Mutating a nanobody against a bacterial TIGR02450 family Trp-rich protein

The target is a TIGR02450 family Trp-rich protein from bacteria: MPIDPHTLHGSKWTAVTPQQPEKHFMVVKVEHDAFDTRKVLRITLEAVWTHRRCTLPWRELMDEACWRHGWL

The starting binder is a nanobody, numbered sequentially along its chain: QVQLVESGGALVQPGGSLRLSCAASGFTSPINIMRWYRQAPGKEREWVAGINLVVGRTSYEDSVEGRFTISRDDARNTVYLQMNSLKPEDTAVYYCAAIVAGMPVGVPTYWGQGTQVTVSS

Folding the sequences together gives this model.
């Protein structure tokens, strides 16, 4: 599923195999390349319940074995 | 004790095929997700393919979809990456990684040592 990385800020995600209580996440930060400032590199997900944050390369959200778009 | 061991990396010509293996041993918690990553010289490690061992879902990065296939052999506690129609840009060290039950989602907690794949004429 192609994803436009420029639409990721504020997007909602569900972990396919969640660790309770961390099922639903939101992208709270998008990092761009220092040299090509239009190029998205990484995103930061925040778990809705725990507020724990994790930062991953944006293309890992395309891994449907781990993530689904939306709060499901 | 916990160990992921990759094997099957080799030198092949463009258009060739390889099958990589990732054998898991010593895990006390179930492995929920196995992933393949690769790292080419001078580049960051990038996700290639994943398999959710709980629900059976597989997924692939766009540049390898249709050429690579991830599969599992539960009897041998092993995940495979079948790599067909190999191209020079597939040259990299390939790593497997595991996300286990009871650990925070989003970041693999166990990694293999890597196996070198070189595609060159």
């Amino acid at each position: 599923m192609p994803i436009d990385p420029h639409t990721l800020h504020g997007s909602k995600w569900t972990a396919v195999t969640p660790q309770q209580p961390e099922k639903h996440f939101m992208v709270v930060k998008v990092e761009h390349d220092a040299f090509d400032t239009r190029k998205v590199l990484r995103i930061t997900l925040e778990a809705v319940w725990t507020h724990r944050r994790c930062t991953l390369p944006w293309r890992e959200l395309m891994d449907e074995a781990c993530w689904r778009h939306g709060w499901l | 004790q916990v160990q992921l061991v990759e094997s099957g990396g080799a030198l092949v010509q463009p258009g060739g095929s390889l099958r990589l293996s990732c054998a898991a041993s010593g895990f006390t918690s179930p492995i929920n997700i196995m992933r393949w990553y690769r790292q080419a010289p001078g580049k960051e490690r990038e996700w290639v393919a994943g398999i959710n061992l709980v629900v059976g879902r597989t997924s692939y990065e766009d540049s390898v979809e249709g050429r690579f296939t991830i599969s599992r052999d539960d009897a041998r506690n092993t995940v495979y990456l079948q790599m067909n129609s190999l191209k020079p840009e597939d040259t990299a060290v390939y790593y497997c990684a595991a996300i286990v039950a009871g650990m925070p989602v989003g970041v693999p907690t166990y990694w293999g040592q890597g196996t070198q794949v070189t595609v060159s004429s």

All structures and changes in binding described here are computed predictions, not laboratory measurements.

Would M103R/V105P strengthen the binder's grip on the target? Yes, predicted binding strengthens. In CDR3, V105 rests against target A15, P18, Q19 and W67, whereas P105 meets A15, F25 and W67. Proline has no backbone NH, and the backbone hydrogen bond to target R52 disappears. Binder R103, like the methionine, only grazes target Q19. Binder V54, P104 and V107 gain packing on target T17, R52 and C54 respectively, while binder E44 loses its salt bridge to target R42 and binder W47 its hydrogen bond to target D63. Proline may stiffen the loop in a useful shape, although neither mutation is tested alone. This variant becomes the template, the best design so far and the basis of the next step.

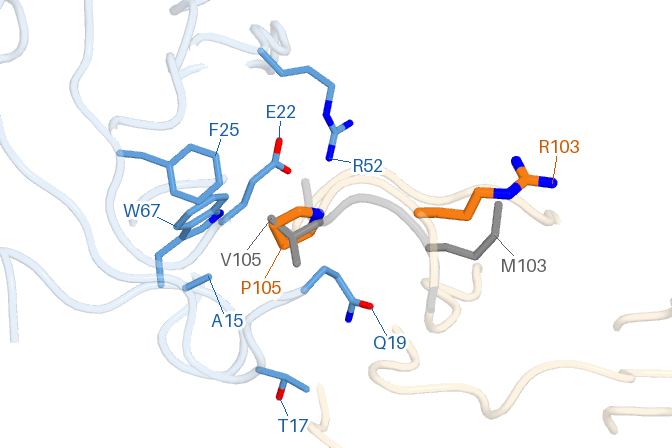
V105P and M103R near target A15, Q19, F25 and W67, with old side chains in gray, new ones in orange and target residues in blue. Each close-up shows one of several predicted models, with close polar atoms joined by dashes; the description keeps to bonds found in a majority of the models.

Does binding survive R57I intact? Yes, it is predicted to stay about the same, and the template is unchanged. In CDR2, R57 lies against target E64 and A65, close to the like charge of target R68. Isoleucine keeps only the A65 contact, so relief from repulsion may offset the lost packing.

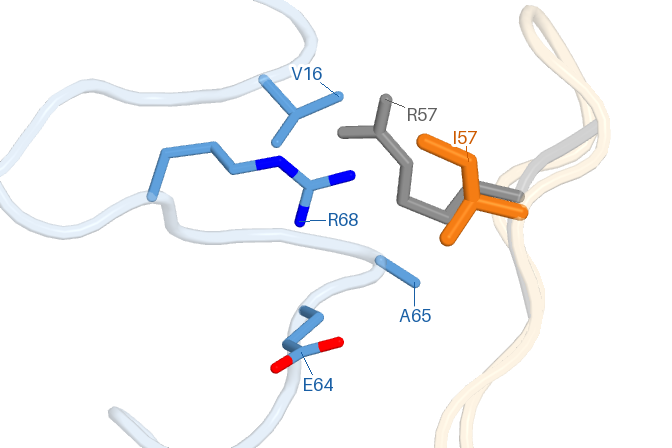
R57I beside target E64, A65 and R68.

If the binder carried R35H/P104W, would its binding get stronger? No, it would be far weaker in the prediction. R35 in CDR1 forms salt bridges with target E60 and D63, which a shorter, mostly neutral histidine is unlikely to replace. Tryptophan adds bulk where binder P104 meets target R52. The variant cannot be placed reliably on the target, so its contacts are unknown and either mutation could be responsible.

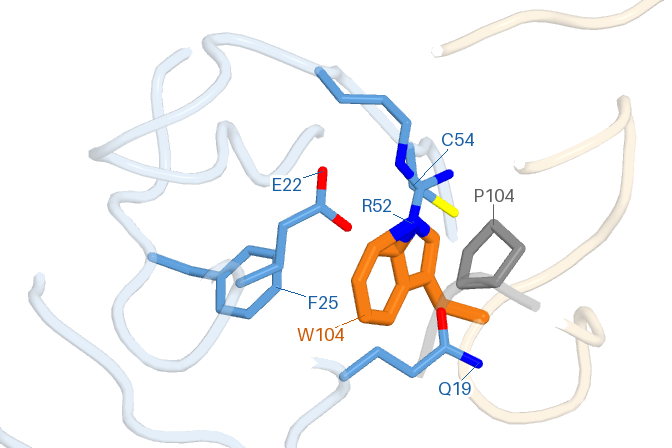
P104W near target F25, R52 and C54.

Is G102N/R103Q/G106F likely to harm binding? Yes, binding is predicted to weaken. In the template's CDR3, the G102 backbone hydrogen-bonds to target Q19, R103 brushes that residue, and G106 skims target E60, C66 and W67. Glycine permits tight turns and close approaches, so replacing it may distort the loop, but there is no dependable pose to confirm this.

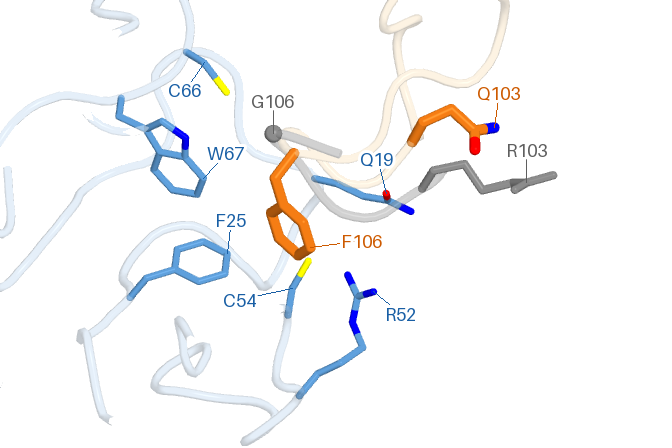
G106F and R103Q with target Q19, C66 and W67.

Would P105L tighten the binder's hold? No, the modelled hold weakens. Binder P105 sits against the nonpolar patch of target A15, F25 and W67, while the leucine variant has no trustworthy placement. Hydrophobicity alone seems insufficient here, and the shape or rigidity of the ring may matter.

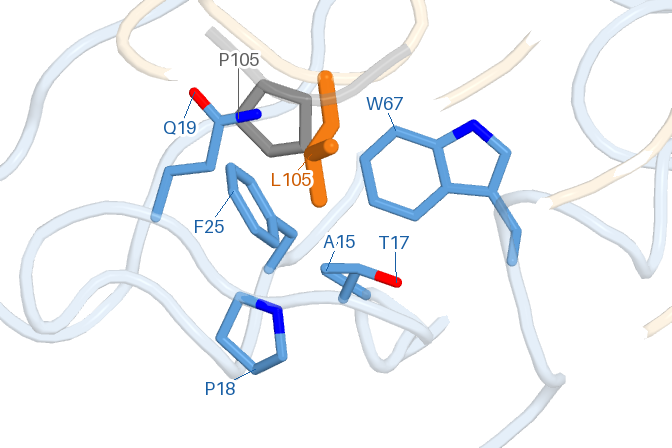
P105L beside target A15, F25 and W67.

Does binding come through G102K/P105R intact? No, it is predicted to weaken greatly, and the bound arrangement is uncertain. Arginine brings a charge to where binder P105 meets target A15, F25 and W67, which could be costly to bury. Lysine may also disturb the backbone hydrogen bond from binder G102 to target Q19.

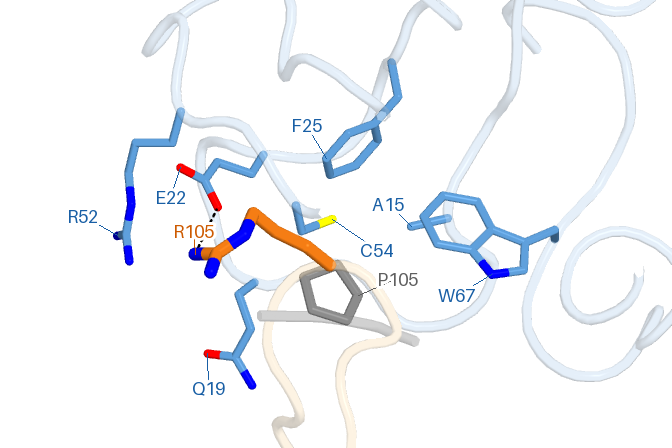
P105R with target A15, E22, F25 and W67.

If the binder carried G50L/G106E/V107L, would it bind more strongly? No, computed binding would be much weaker. G50 in CDR2 lies just within reach of target D63 and A65, binder G106 is near target E60, and binder V107 leans on target C54. Every replacement is larger, and the glutamate could be repelled by E60. Crowding and charge are plausible causes, though no reliable complex emerges to distinguish them.

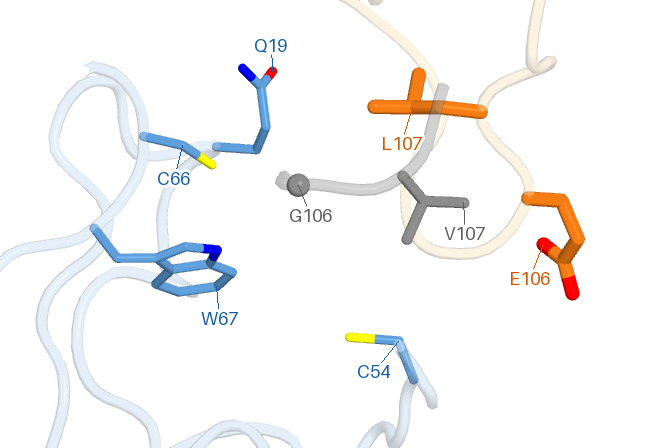
V107L and G106E, laid onto the template's pose, with target C54, C66 and W67.

Is R103K/G106S/V107T likely to be harmful? Yes, the predicted loss is large, although the mutations look mild. Lysine keeps the binder's charge near target Q19, serine adds a small side chain near target C66 and W67, and threonine puts a hydroxyl into the group that rests on target C54. This end of CDR3 may tolerate polarity poorly, but the new contacts cannot be established.

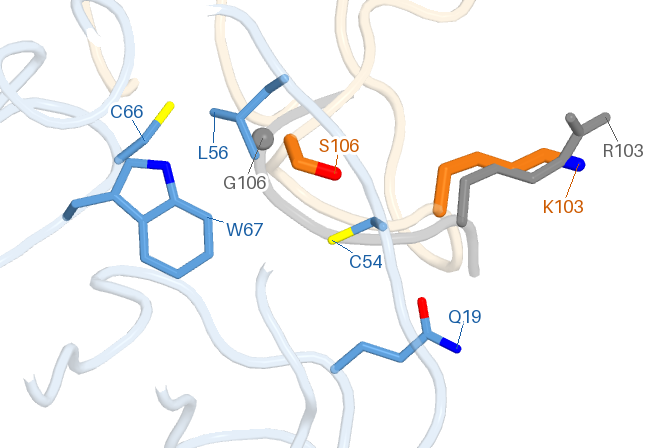
G106S and R103K near target Q19, C54, C66 and W67.

Would R35N/G102T/V107Y strengthen the grip? No, the predicted grip is far weaker, with no convincing pose. Asparagine lacks the charge and reach that binder R35 offers target E60 and D63. Threonine may restrict the binder's backbone beside target Q19, and tyrosine may be too large beside target C54. Their separate effects are unresolved.

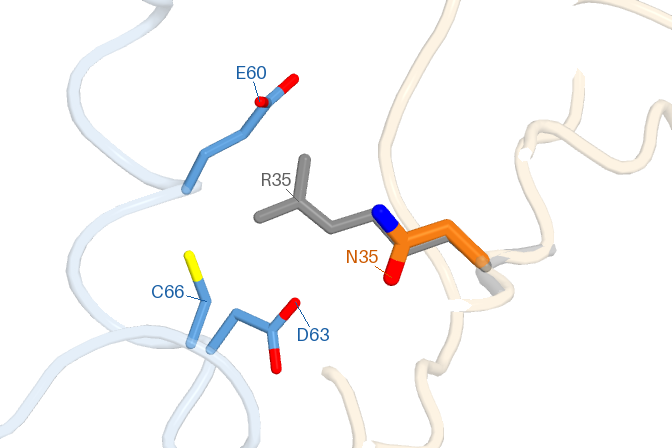
R35N, laid onto the template's pose, with target E60, D63 and C66.

Does binding survive R35Q on its own? No, it falls sharply in the prediction, and the binder no longer has a well-defined place on the target. Glutamine is fairly long and can form hydrogen bonds, but it cannot form salt bridges with target E60 and D63. This step isolates binder R35 and suggests that its charge anchors the interface. Losing it could be enough to explain the earlier R35H and R35N variants.

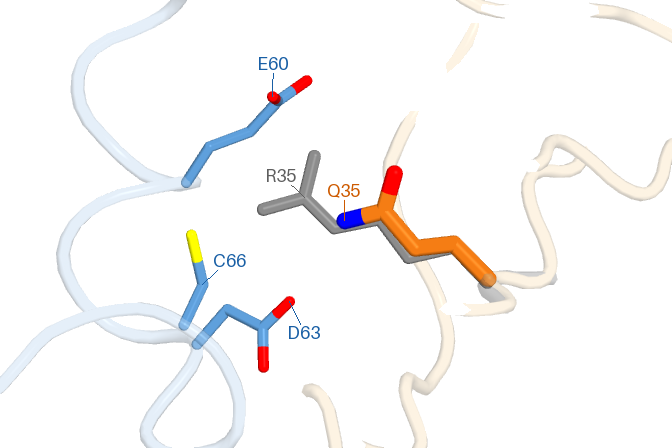
R35Q, overlaid on the template's pose, beside target E60 and D63.

If the binder carried P104F, would its binding get stronger? Yes, it is predicted to get much stronger. Proline at this CDR3 position packs only against target R52, whereas phenylalanine spreads across target F25, R52, R53 and C54, all in strands. A broad nonpolar ring probably covers this surface more completely and gives F25 an aromatic partner. Elsewhere, binder R57 gains a hydrogen bond to the backbone of target E64, and binder P105 loses its packing on target W67. P104F joins the template.

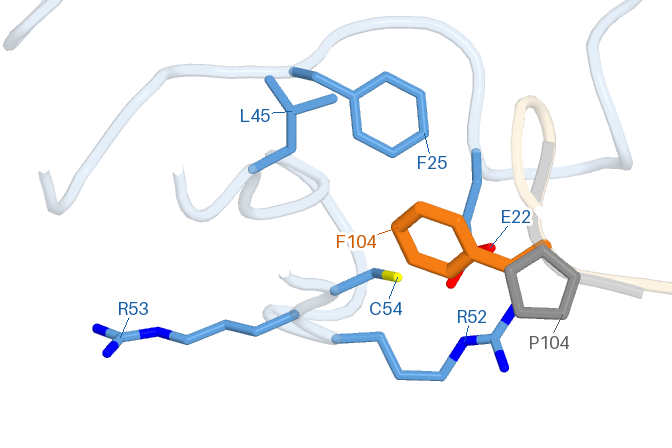
P104F with target F25, R52, R53 and C54.

Is I51M/N52M likely to hurt binding? Yes, it is expected to hurt considerably. In CDR2, N52 hydrogen-bonds to target T17 and the backbone of target A65. M52 packs against target V16 and A65 without those bonds, and binder position 51 goes from grazing A65 to having no consistent contact. Binder V54 also loses its packing on T17, and binder R57 its hold on target E64. New contacts from binder W47 to target E60 and D63, and a salt bridge from binder E61 to target R59, do not compensate. The asparagine's hydrogen bonds look like the main loss, though I51M may contribute.

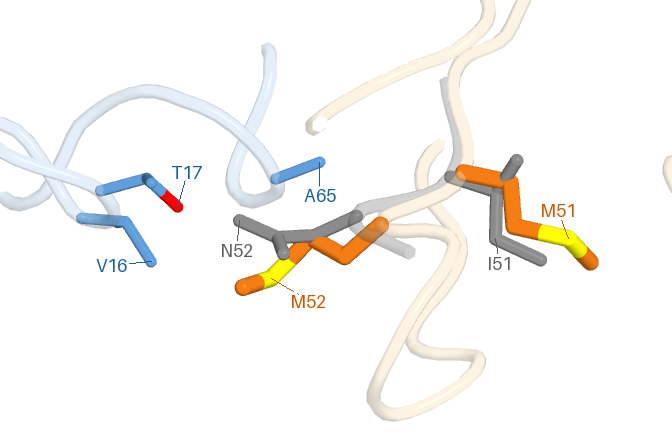
N52M and I51M beside target V16, T17 and A65.

Would A101R improve the binder's grip? No, predicted binding stays roughly where it is, so the template keeps alanine. Both side chains at this CDR3 position only brush target Q19, and the added charge appears to find no partner.

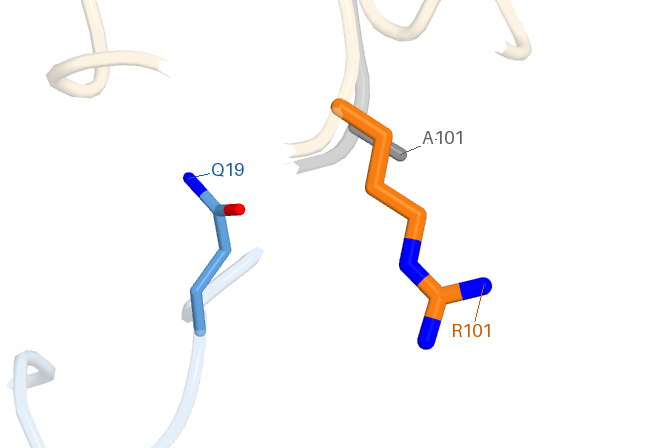
A101R near target Q19.

Does binding survive A101R/R103G/P105Y intact? Yes, and it is predicted to improve. Binder P105 now touches target A15, Q19 and F25. Y105 packs against target A15, T17, F25, C66 and W67 and hydrogen-bonds to the backbones of V16, T17 and C66. Tyrosine seems well suited to a site that combines nonpolar side chains with available backbone groups, which leucine could not satisfy together. Binder G103 also makes a backbone hydrogen bond to target Q19, which the arginine only grazed, while R101 remains peripheral. Binder V55 gains packing on target T17 as binder N32 loses it. Since A101R alone is neutral, the gain probably comes from one or both of the other mutations. All three enter the template.

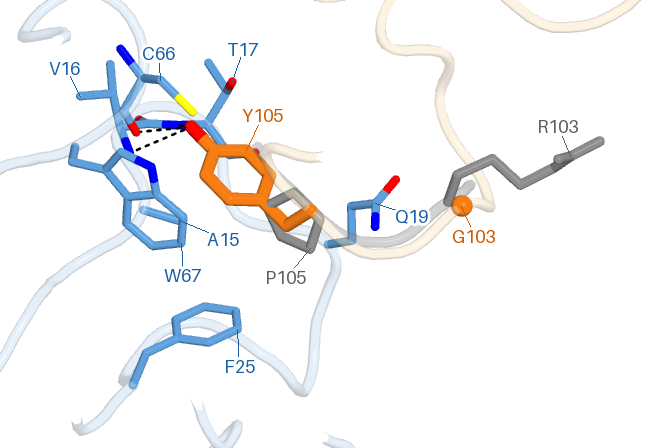
P105Y and R103G with target A15, V16, T17, Q19, F25, C66 and W67.

If the binder carried G106Y, would it bind more tightly? No, modelled binding would weaken greatly. Where glycine hardly meets the target, Y106 packs on target A15, C66 and W67 and hydrogen-bonds to the T17 backbone. However, binder Y105 already uses those residues in the template. In the variant, binder F104 loses target F25 and R52, and binder V55 loses T17, although binder Y105 and R57 pick up target Q19 and R68 respectively. The extra ring probably competes for an occupied site and displaces the loop.

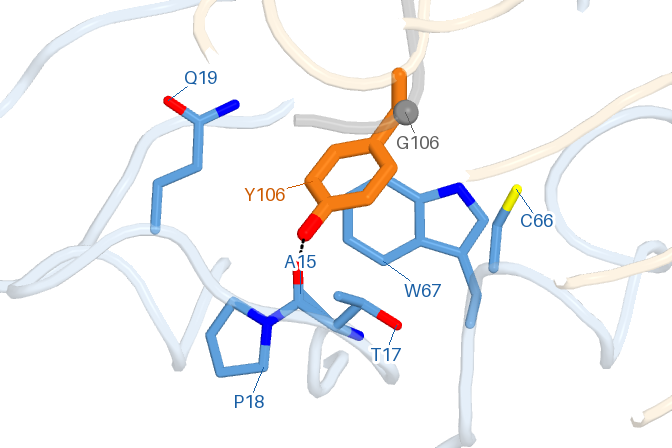
G106Y beside target A15, T17, C66 and W67.

Is R57V/R101Y/F104Q likely to be harmful to binding? Yes, the computed harm is large. Binder Q104 still meets target R52 and C54 and hydrogen-bonds to the R53 backbone, but it lacks phenylalanine's packing on F25 and R53. Binder V57 retains target A65 without E64, Y101 gains packing on target Q19, and V55 loses target T17. Since earlier single mutations at 57 and 101 are neutral, the missing ring at 104 is the leading suspect, although it is not isolated.

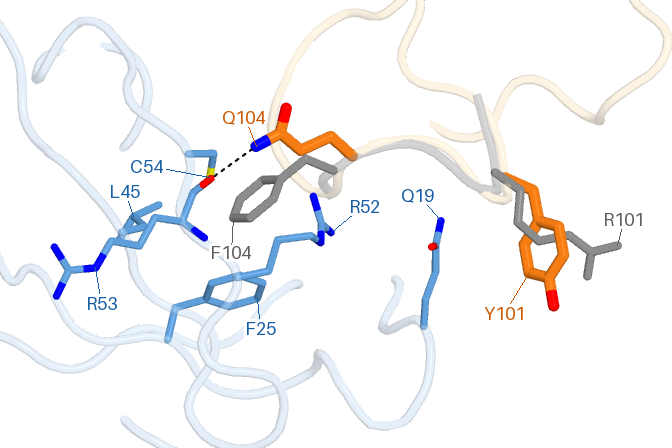
F104Q and R101Y with target Q19, F25, R52, R53 and C54.

Would R35L/R57Y strengthen the hold on the target? No, the predicted hold is much weaker, and no credible pose remains. Leucine cannot pair with target E60 and D63 as binder R35 does, and the result matches every other replacement of that arginine. Tyrosine may additionally upset the contacts of binder R57 with target E64 and A65.

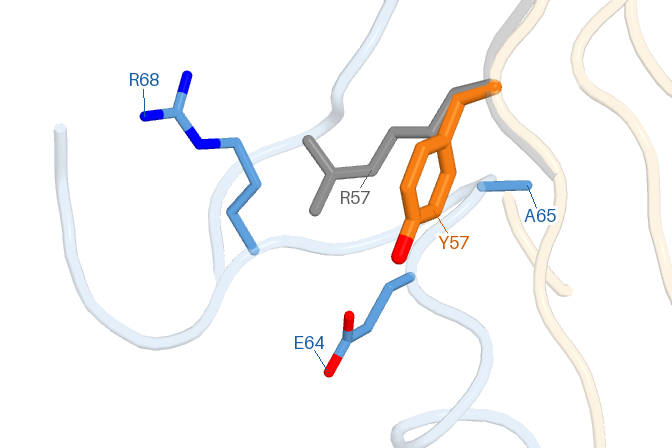
R57Y, laid onto the template's pose, near target E64, A65 and R68.

Does binding withstand G50A/F104Y? No, it drops steeply in the prediction. The binder gains only a methyl group near target D63 and A65 and a hydroxyl on the ring that covers target F25, R52, R53 and C54. Either spot may lack room, or the hydroxyl may be buried without a partner. With the pose uncertain, contacts cannot explain the size of the loss.

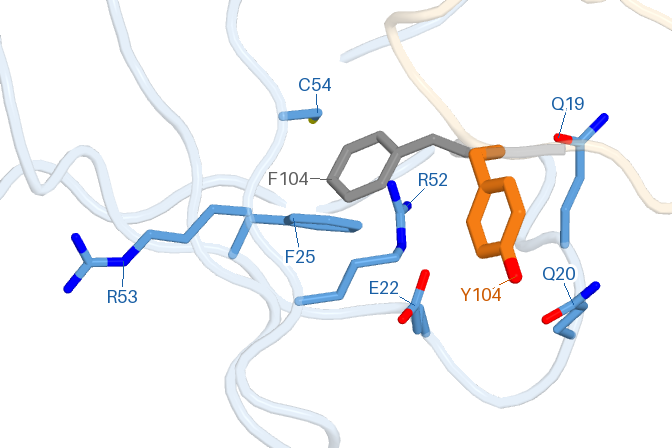
F104Y near target E22, F25, R52, R53 and C54.

If the binder carried N52Y/V100S/F104Y, would its binding get stronger? No, it is predicted to be far weaker, again without a reliable pose. Tyrosine is unlikely to reproduce the hydrogen bonds from the compact binder N52 to target T17 and A65, while binder V100 has only a glancing contact with target Q19 to lose. Both variants containing F104Y fare poorly, but each carries another plausible cause.

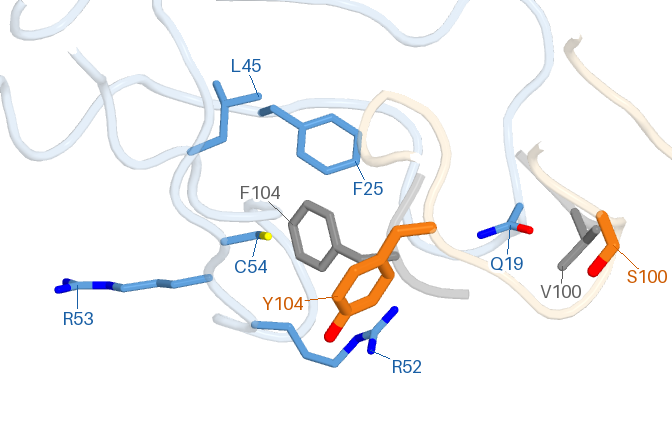
F104Y and V100S, laid onto the template's pose, with target Q19, F25, R52 and C54.

The best design overall carries A101R/M103G/P104F/V105Y relative to the start and is predicted to bind far better, with a confidently modelled interface: QVQLVESGGALVQPGGSLRLSCAASGFTSPINIMRWYRQAPGKEREWVAGINLVVGRTSYEDSVEGRFTISRDDARNTVYLQMNSLKPEDTAVYYCAAIVRGGFYGVPTYWGQGTQVTVSS

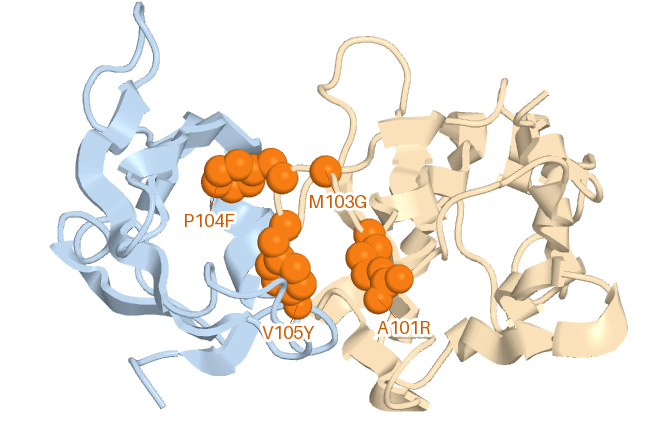
The whole final complex, with the target in pale blue, the binder in pale orange and the side chains that differ from the start as orange spheres.

The predictions favor a binder that pairs a positive anchor with an aromatic CDR3. Binder position 35 calls for arginine opposite target E60 and D63. Phenylalanine at binder 104 covers target F25 and the R52 to C54 strand, giving the clearest gain from a single mutation. Tyrosine at binder 105, favored together with glycine at 103, combines packing with hydrogen bonds to the target's backbone. Asparagine at binder 52 supplies short polar links to target T17 and A65. Around these, binder Y37, W47 and S59 engage the target between E60 and A65, and binder V107 rests on target C54, though none is tested alone.

Binder positions 57 and 101 each tolerate the single mutation tried there. The predictions favor keeping glycine at binder 106 and, less certainly, at 50 and 102, which change only in combinations. They argue against removing the charge at 35, putting leucine at 105 or adding a competing ring at 106, and more tentatively against polar groups at 104, a charge at 105 or bulky side chains at 52.